The target was the flagellar assembly factor FliW from Jeotgalibacillus.

Target sequence: MQTKYHGEIELDKISIITFDEGIPGFPNHKSFVLLPIEQDIAFSVLQSTDEPGIAFIIVNPFDFKPDYEVDIPDHVVAALEIERPDQVEIFTILTVHSPFENTTANLQAPVVVNIIKRKAKQLIINDSSYTPKHSIFKPKHLPVQEGK

Starting binder sequence: NSIRQEARPSLTPEEYIERAKRLIRMFFEARRRGDSDIRVGFILDSIKFALNRVAYLMGFPAEDLLAIVDDNIDDEEGFLEAMEELAEEVARQ

This is the structural model for those sequences.
């Protein structure tokens, strides 16, 4: 399988994650793989199995915003077959900029993954205190209220 | 039934520094192997992210720690030595 960031990979050894409703903007792309880069690398890639050019760079938001909260609604819990909180991994999609220090994370739309059942959904949070463009780095000069 | 996702335990500043040292070795090895610019970039960005976490947790100016990356981008031994110096500074706090 061709990928955007990992070249050609063997798909038969990689567990697929199913997005039954796709991802917003990509409703017909329901089959993804989570490609770790390596241990200690904070970033991962959510790669479409159907289209090599469709891939999202993701990060665990708790690594840069420890007070981040996601309330997973009952219908999502049921759809993802979540039985326990430790089955859940939360990621946010990055918008990568050059220089990398300008990179932002979409805190309004976390990707919720059941790592056991291999099902996922991009959830939309109605809490307006979160921003779609949260800086993952601290401001250079004075603290500002970015990505509340 | 709804579930609130809880934060996972954070690494300590010392653990982020040890992670940074492993990533620095990985960065220079990947460059010597001629790995793709994209993979090399991910490793470099992960170093910057770990140092940003140290700066946040210690209250250090993030720009001072990130400057270590620019100052040592082509000097593996110097980069690792700077991480040891940072670890000593962290331990003094």
């Amino acid at each position: 399988m061709q990928t955007k960031y990992h070249g050609e990979i063997e798909l038969d050894k990689i567990s697929i994650i199913t997005f039954d409703e796709g991802i917003p903007g990509f409703p017909n792309h329901k089959s993804f793989v989570l490609l770790p880069i390596e241990q200690d690398i904070a970033f991962s890639v959510l790669q479409s199995t159907d289209e090599p050019g469709i891939a999202f760079i993701i990060v665990n938001p708790f690594d840069f915003k420890p007070d981040y909260e996601v309330d997973i609604p009952d219908h999502v819990v049921a759809a993802l077959e979540i039985e326990r909180p430790d089955q859940v991994e939360i990621f946010t999609i990055l918008t990568v900029h050059s220089p990398f220090e300008n990179t932002t994370a979409n805190l309004q739309a976390p990707v919720v993954v059941n790592i056991i059942k291999r099902k996922a959904k991009q959830l939309i949070i109605n809490d307006s205190s979160y921003t779609p463009k949260h800086s993952i780095f601290k401001p250079k000069h004075l603290p500002v209220q970015e990505g509340k | 039934n709804s579930i609130r996702q809880e934060a996972r335990p954070s690494l300590t500043p010392e653990e982020y520094i040890e992670r940074a040292k492993r990533l620095i070795r990985m960065f220079f090895e990947a460059r010597r192997r001629g790995d793709s610019d994209i993979r090399v970039g991910f490793i470099l960005d992960s170093i910057k992210f770990a140092l940003n976490r140290v700066a946040y947790l210690m209250g250090f100016p993030a720009e001072d720690l990130l400057a270590i990356v620019d100052d040592n981008i082509d000097d593996e031994e110097g980069f690792l030595e700077a991480m040891e110096e940072l670890a000593e500074e962290v331990a003094r706090q």

All structures and binding outcomes reported here were predicted computationally, and none was measured in an experiment.

The first variant carried the loop substitutions E6Q and R8F. The binder's E6 had only grazed the target's F62, while R8 had formed a salt bridge with the target's E89. Predicted affinity was essentially unchanged. Q6 still grazed F62 and F8 merely brushed the target's N60, suggesting that the salt bridge had contributed little. Neither substitution was kept.

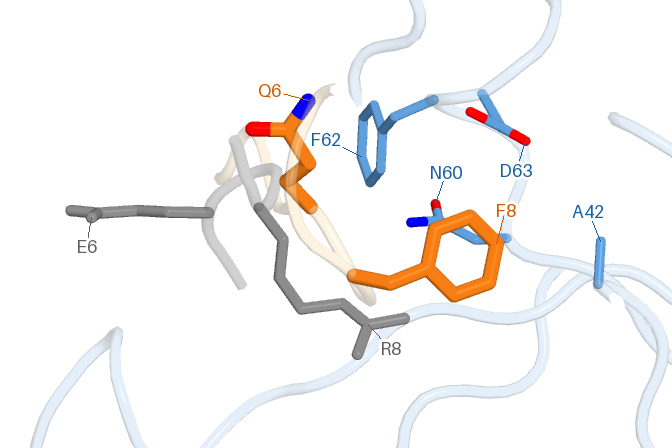
E6Q and R8F near target A42, N60, F62 and D63, with the old binder overlaid on the new pose (old side chains gray, new ones orange, target residues blue). Throughout, dashed lines are the polar contacts of just the one model drawn; only those that persist from model to model count as bonds in the text.

R8Q again replaced the partner of the target's E89, and L23I changed a first-helix leucine that lay against the target's D40 and I41. The pair left predicted affinity about where it had been and was set aside. Q8 found no lasting partner, while I23 preserved the leucine's contacts.

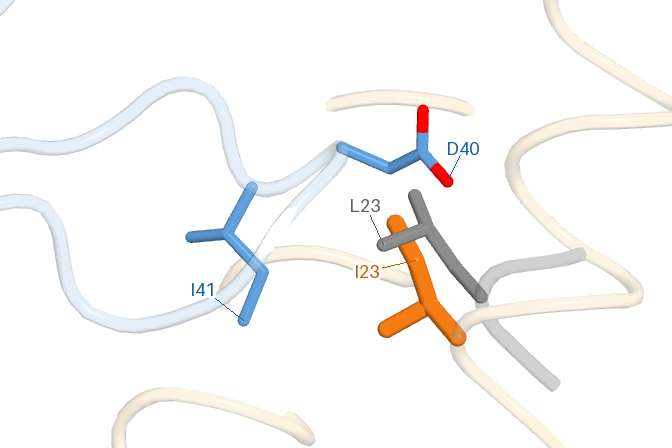
L23I beside target D40 and I41.

L23Y was combined with R4K, in the binder's short strand, where the arginine had formed salt bridges with the target's E69 and D71. No appreciable change in predicted affinity followed, and the starting design was retained. K4 bridged only to E69, and Y23 rested on the target's I37 instead of D40 and I41. The binder's R22 switched from the target's D40 to E38, so new contacts may have offset those lost.

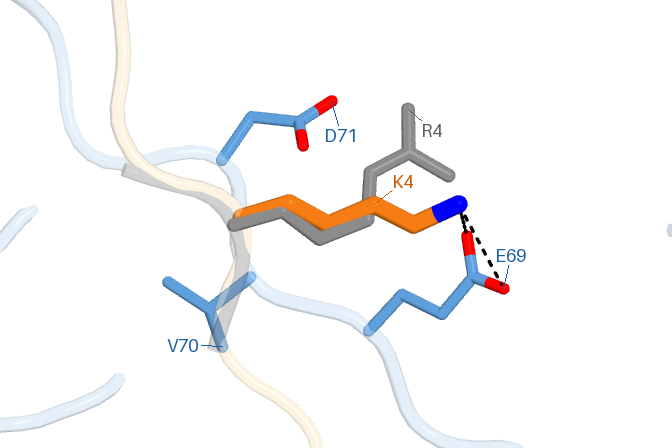
R4K beside target E69, V70 and D71.

N52E and E63Q altered the second and third helices. N52 had hydrogen-bonded to the backbone of the target's I136 and leaned on F137, whereas E63 had no persistent target contact. Predicted affinity held level, and both were dropped. E52 stayed against F137 and bonded to the backbone of the target's K138, apparently an even exchange, while Q63 remained unengaged.

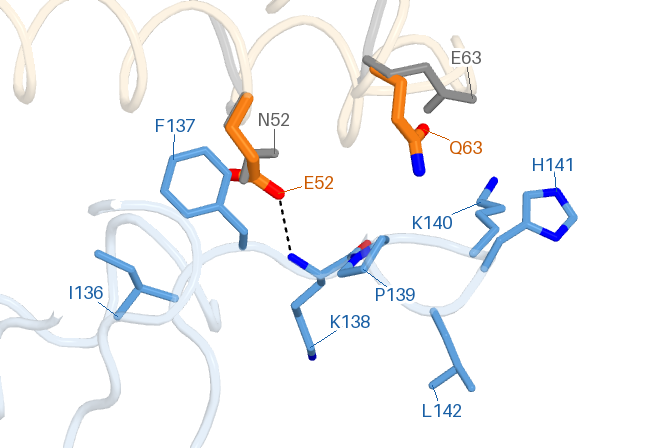
N52E and E63Q, with target residues I136 to L142.

R39Y and R53N replaced arginines in the second helix. R39 had formed a salt bridge with the target's E38, and R53 a hydrogen bond to the backbone of the target's D63. Predicted affinity was higher, and this variant became the best design so far. Y39 hydrogen-bonded to E38 and lay against both it and the target's I37, while N53 preserved the backbone bond. The ring plausibly added nonpolar contact without giving up a polar partner, although the two substitutions were not separated.

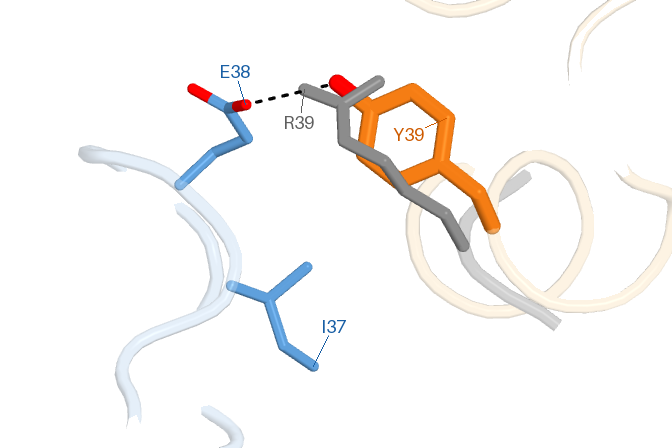
R39Y beside target I37 and E38.

F60W enlarged a binder loop residue that had no lasting contact with the target. It made no real difference to predicted affinity and was not kept. The tryptophan likewise stayed clear of the interface, which probably explains the result.

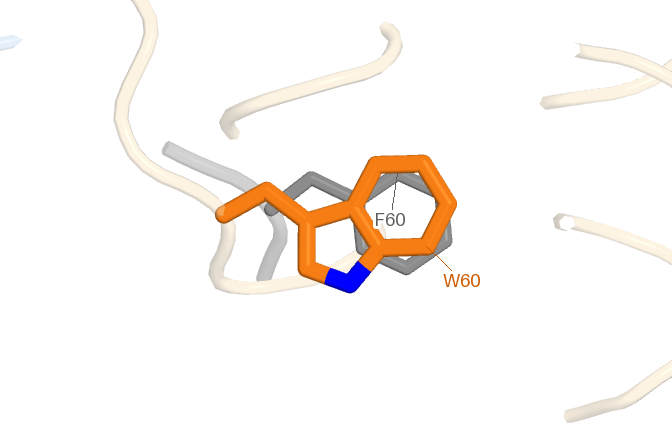
F60W, with no target residue near enough to be drawn.

Q5M and E6R were made together. The binder's Q5 had paired backbone to backbone with the target's V70, hydrogen-bonded to the backbone of P85 and touched V88 and I90. E6 had sat near the like charge of the target's E69. The variant had much higher predicted affinity and became the best design so far. M5 kept the strand pairing and nestled among the target's I72, P85, V88 and I90, while R6 formed a salt bridge with E69. A nonpolar side chain in a hydrophobic pocket and a repulsion turned into an attraction could each have contributed.

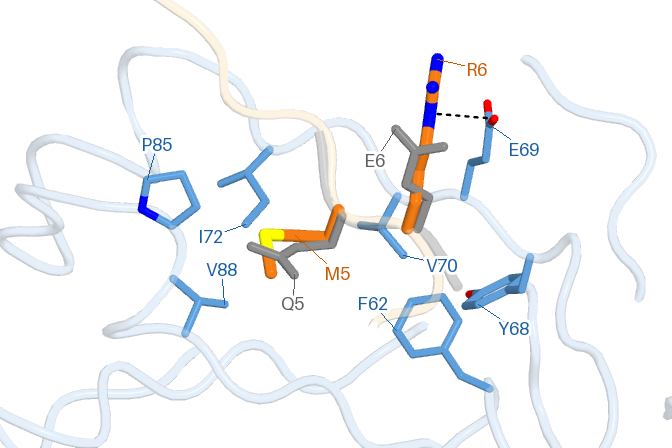
Q5M and E6R among target F62, Y68, E69, V70, I72, P85 and V88.

M5F and R6M then replaced that pocket-filling methionine and the arginine paired with the target's E69. Predicted affinity was far lower, so M5 and R6 stayed. F5 kept the backbone pairing but touched only V88 in the pocket, and the binder's I3 lost the target's I82 and P85. M6 lay against E69 with no charge to offer. A rigid ring may have fitted poorly, though the lost salt bridge could also account for the decline.

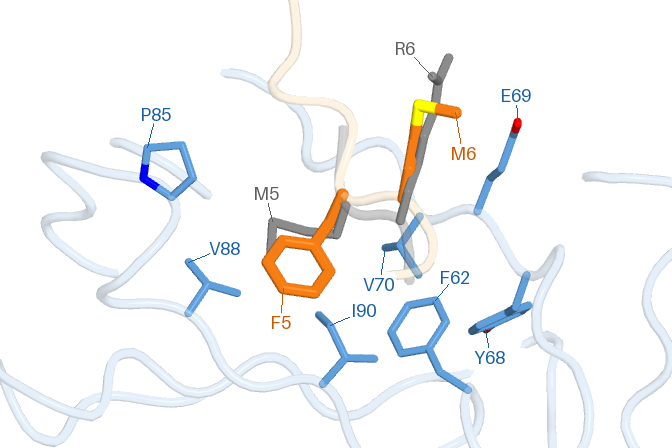
M5F and R6M among target F62, Y68, E69, V70, P85, V88 and I90.

L23I was next made alone, at the leucine resting on the target's D40 and I41. This time predicted affinity was much lower, and the leucine was retained. I23 kept both contacts, but the binder's M26 and Y39 lost I41, and its F42 lost the target's F43. The branched side chain may have disturbed neighbouring packing, but the contacts did not explain why it had been tolerated alongside R8Q in the starting design.

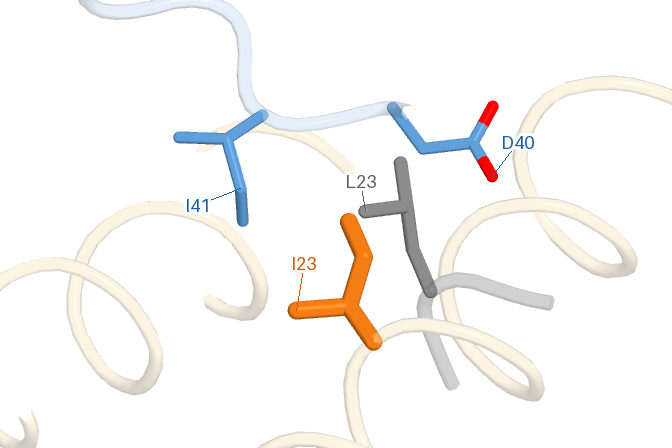
L23I against target D40 and I41.

S46I was paired with the reversion N53R. The binder's S46 had touched the target's I41 and hydrogen-bonded to the backbone of A42, while N53 had bonded to the backbone of D63. A large fall in predicted affinity ruled the pair out. The binder shifted, and I46 met the target's I37 and F43 with no bond to A42. R53 kept its backbone bond but lay near the target's positively charged K138. Since arginine had been accommodated there earlier, losing the small, polar serine was the likelier cause.

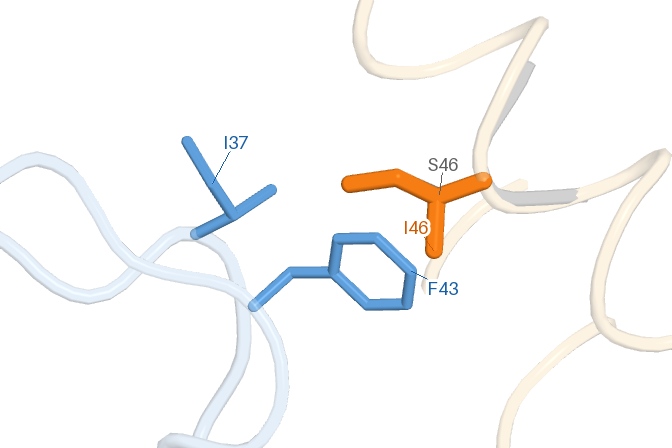
S46I near target I37 and F43, with the old binder overlaid on the new pose.

R22Q neutralised a first-helix arginine that had formed a salt bridge with the target's D40. Predicted affinity was markedly lower, and the substitution was discarded. Q22 scarcely reached D40, and the binder's R19 also lost its salt bridge to that residue. Weaker overall contact with this target loop may have been responsible.

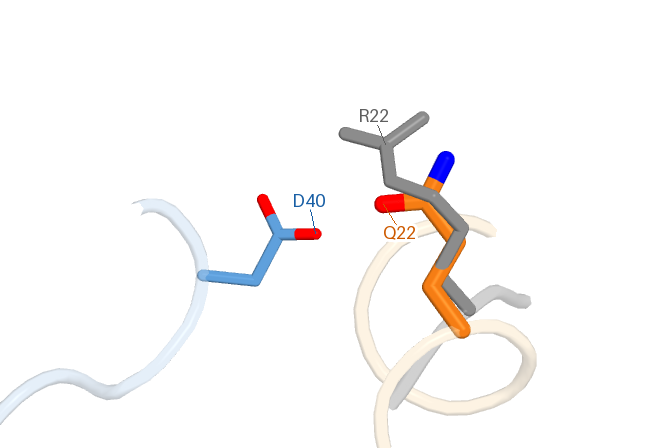
R22Q beside target D40.

S46V replaced the serine bonded to the backbone of the target's A42, and L66P changed a third-helix leucine that had no stable target contact in the best design so far. With both, predicted affinity was much lower, and neither was kept. The binder again shifted, leaving V46 touching only the target's F43 and P66 unengaged. Valine could not supply the serine's hydrogen bond, though proline may also have distorted its helix.

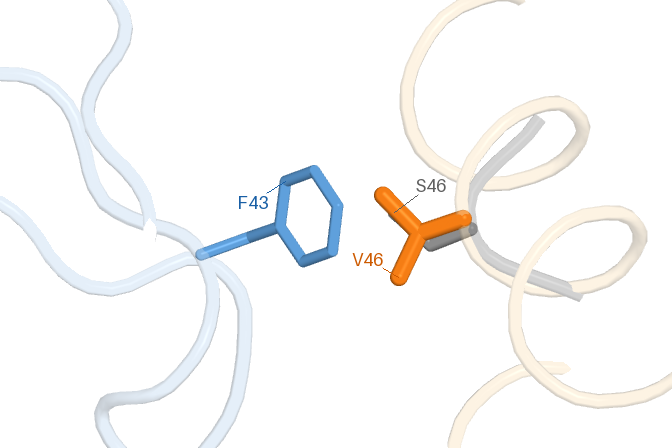
S46V near target F43, with the old binder overlaid on the new pose.

S46M and F49W enlarged both that serine and a phenylalanine that had been surrounded by the target's A42, F43, V59, D63, F64 and I136. The result was far lower predicted affinity, and the variant was abandoned. In a shifted pose, M46 touched the target's I37 and F43. W49 gained F137 and a bond to the backbone of I136 but lost A42, V59 and F64. The added bulk at either position may have kept the helix from seating as before.

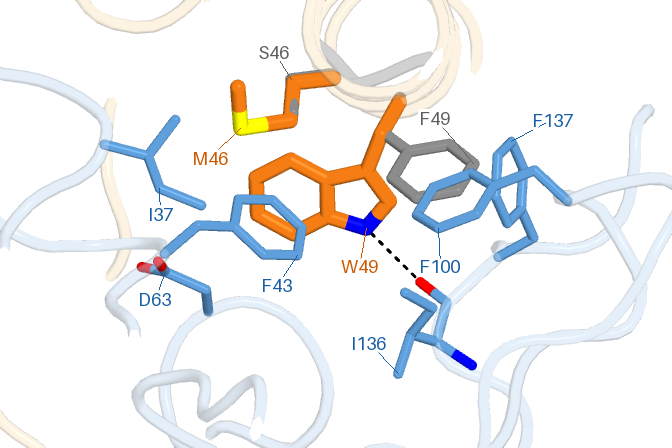
S46M and F49W among target I37, F43, D63, F100, I136 and F137, with the old binder overlaid on the new pose.

Y39V shortened the binder tyrosine that had lain across the target's I37, E38 and I41. Predicted affinity was sharply lower, so the tyrosine stayed. Valine made no lasting target contact. As arginine had also reached E38, the position appeared to need a side chain long enough to meet this loop.

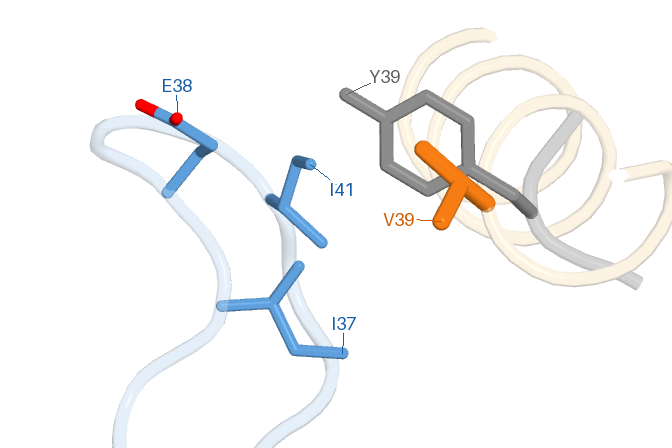
Y39V near target I37, E38 and I41.

R8F was tried with Y56S. The binder's R8 had by then been hydrogen-bonding to the backbone of the target's V88, and Y56 had rested on the target's P66. This combination gave much lower predicted affinity and was rejected. Neither new side chain held a target contact. The earlier tolerance of R8F pointed toward the lost tyrosine packing, but R8 had since changed partners, so either loss could have mattered.

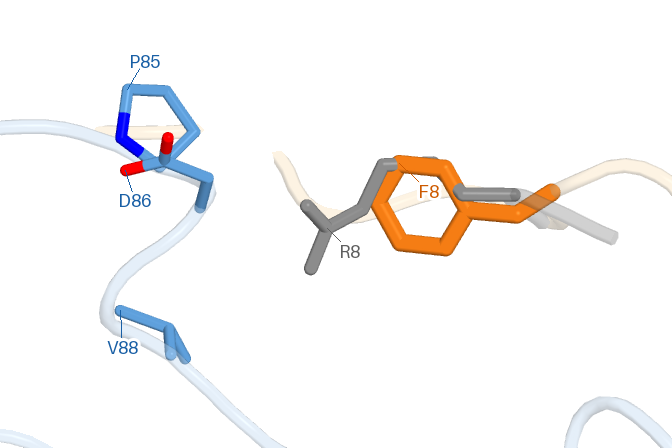
R8F near target P85, D86 and V88.

A7D and S46N replaced an alanine lying against the target's F62 and P66, and the serine beside the target's I41 and A42. Predicted affinity was far lower, and both were discarded. The model could not place this binder reliably, so no new contacts could be assigned. A charge against nonpolar residues and crowding at position 46 were both possible causes.

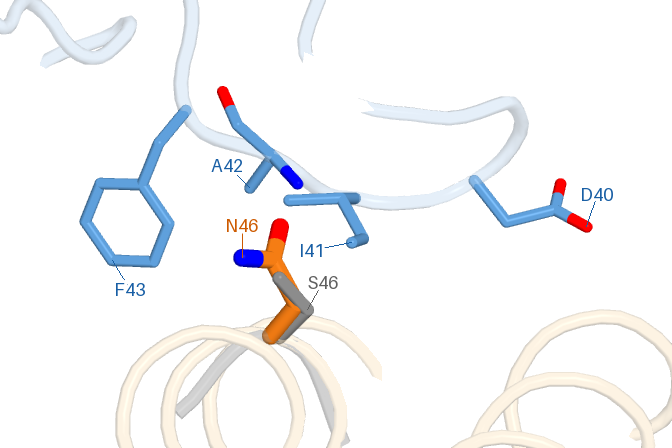
S46N near target D40, I41, A42 and F43, with the variant overlaid on the earlier design's pose.

D45Y replaced a second-helix aspartate that had touched the target's F43 and F100. Predicted affinity was much higher, making this the best design so far. Y45 kept those neighbours and also reached the target's I136 and F137, while the binder's D37 gained a hydrogen bond to the backbone of F100. An aromatic ring probably suited this hydrophobic patch better than a carboxylate, which is costly to shield from water.

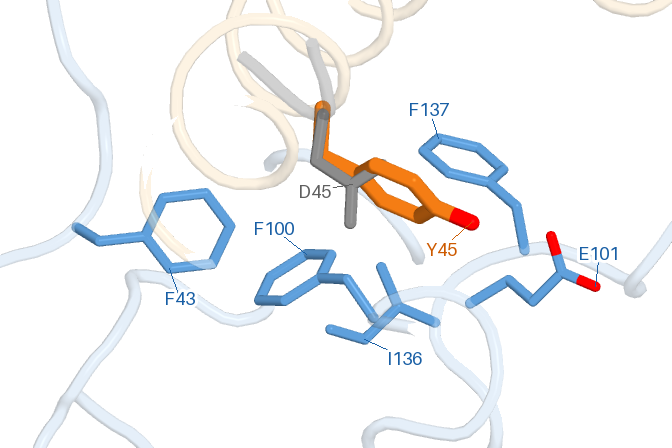
D45Y among target F43, F100, E101, I136 and F137.

A7S and R22W changed the alanine against the target's F62 and P66 and the arginine bridged to the target's D40. Predicted affinity was about the same, and neither was adopted. S7 preserved the alanine's contacts, and W22 lay against D40 without a salt bridge. Taken with R22Q, this suggested that position 22 needed substantial contact with D40 rather than a positive charge specifically.

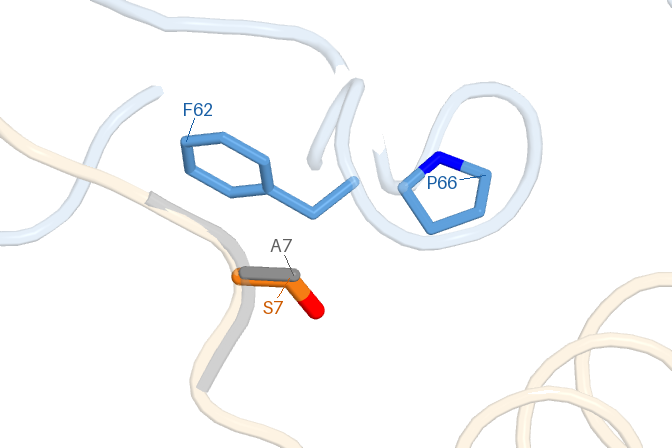
A7S beside target F62 and P66.

The best design overall carried Q5M, E6R, R39Y, D45Y and R53N. Its interface was modelled with confidence, and its predicted affinity was much higher than that of the starting design.

Final binder sequence: NSIRMRARPSLTPEEYIERAKRLIRMFFEARRRGDSDIYVGFILYSIKFALNNVAYLMGFPAEDLLAIVDDNIDDEEGFLEAMEELAEEVARQ

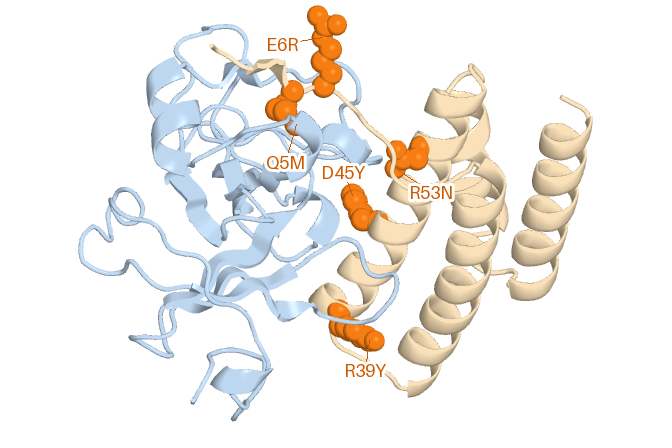
The final complex, with the target in pale blue, the binder in pale orange and side chains that differ from the start as orange spheres.

The predictions favored a short binder strand paired with the target's V70 and I72, with nonpolar I3 and a flexible methionine at position 5 facing the hydrophobic pocket around P85. They favored positive side chains at binder positions 4 and 6, beside the target's E69 and D71, and a small, uncharged residue at position 7. Along the target loop from I37 to I41, they favored leucine at binder position 23 and long side chains that stayed in contact, such as arginine or tryptophan at 22 and tyrosine at 39.

In the binder's second helix, the predictions favored aromatic F42, Y45 and F49 against the hydrophobic surface formed by the target's F43, F100, I136 and F137, with Y56 on the target's P66 and a small serine at 46 bonded to the backbone of A42. Every variant with a larger residue at 46 had much lower predicted affinity, although each carried a second substitution. The predictions also argued against shortening positions 22 and 39 and, less directly, against bulkier rings at 5 and 49, while changes away from the interface, at 60 and 63, offered no evident gain.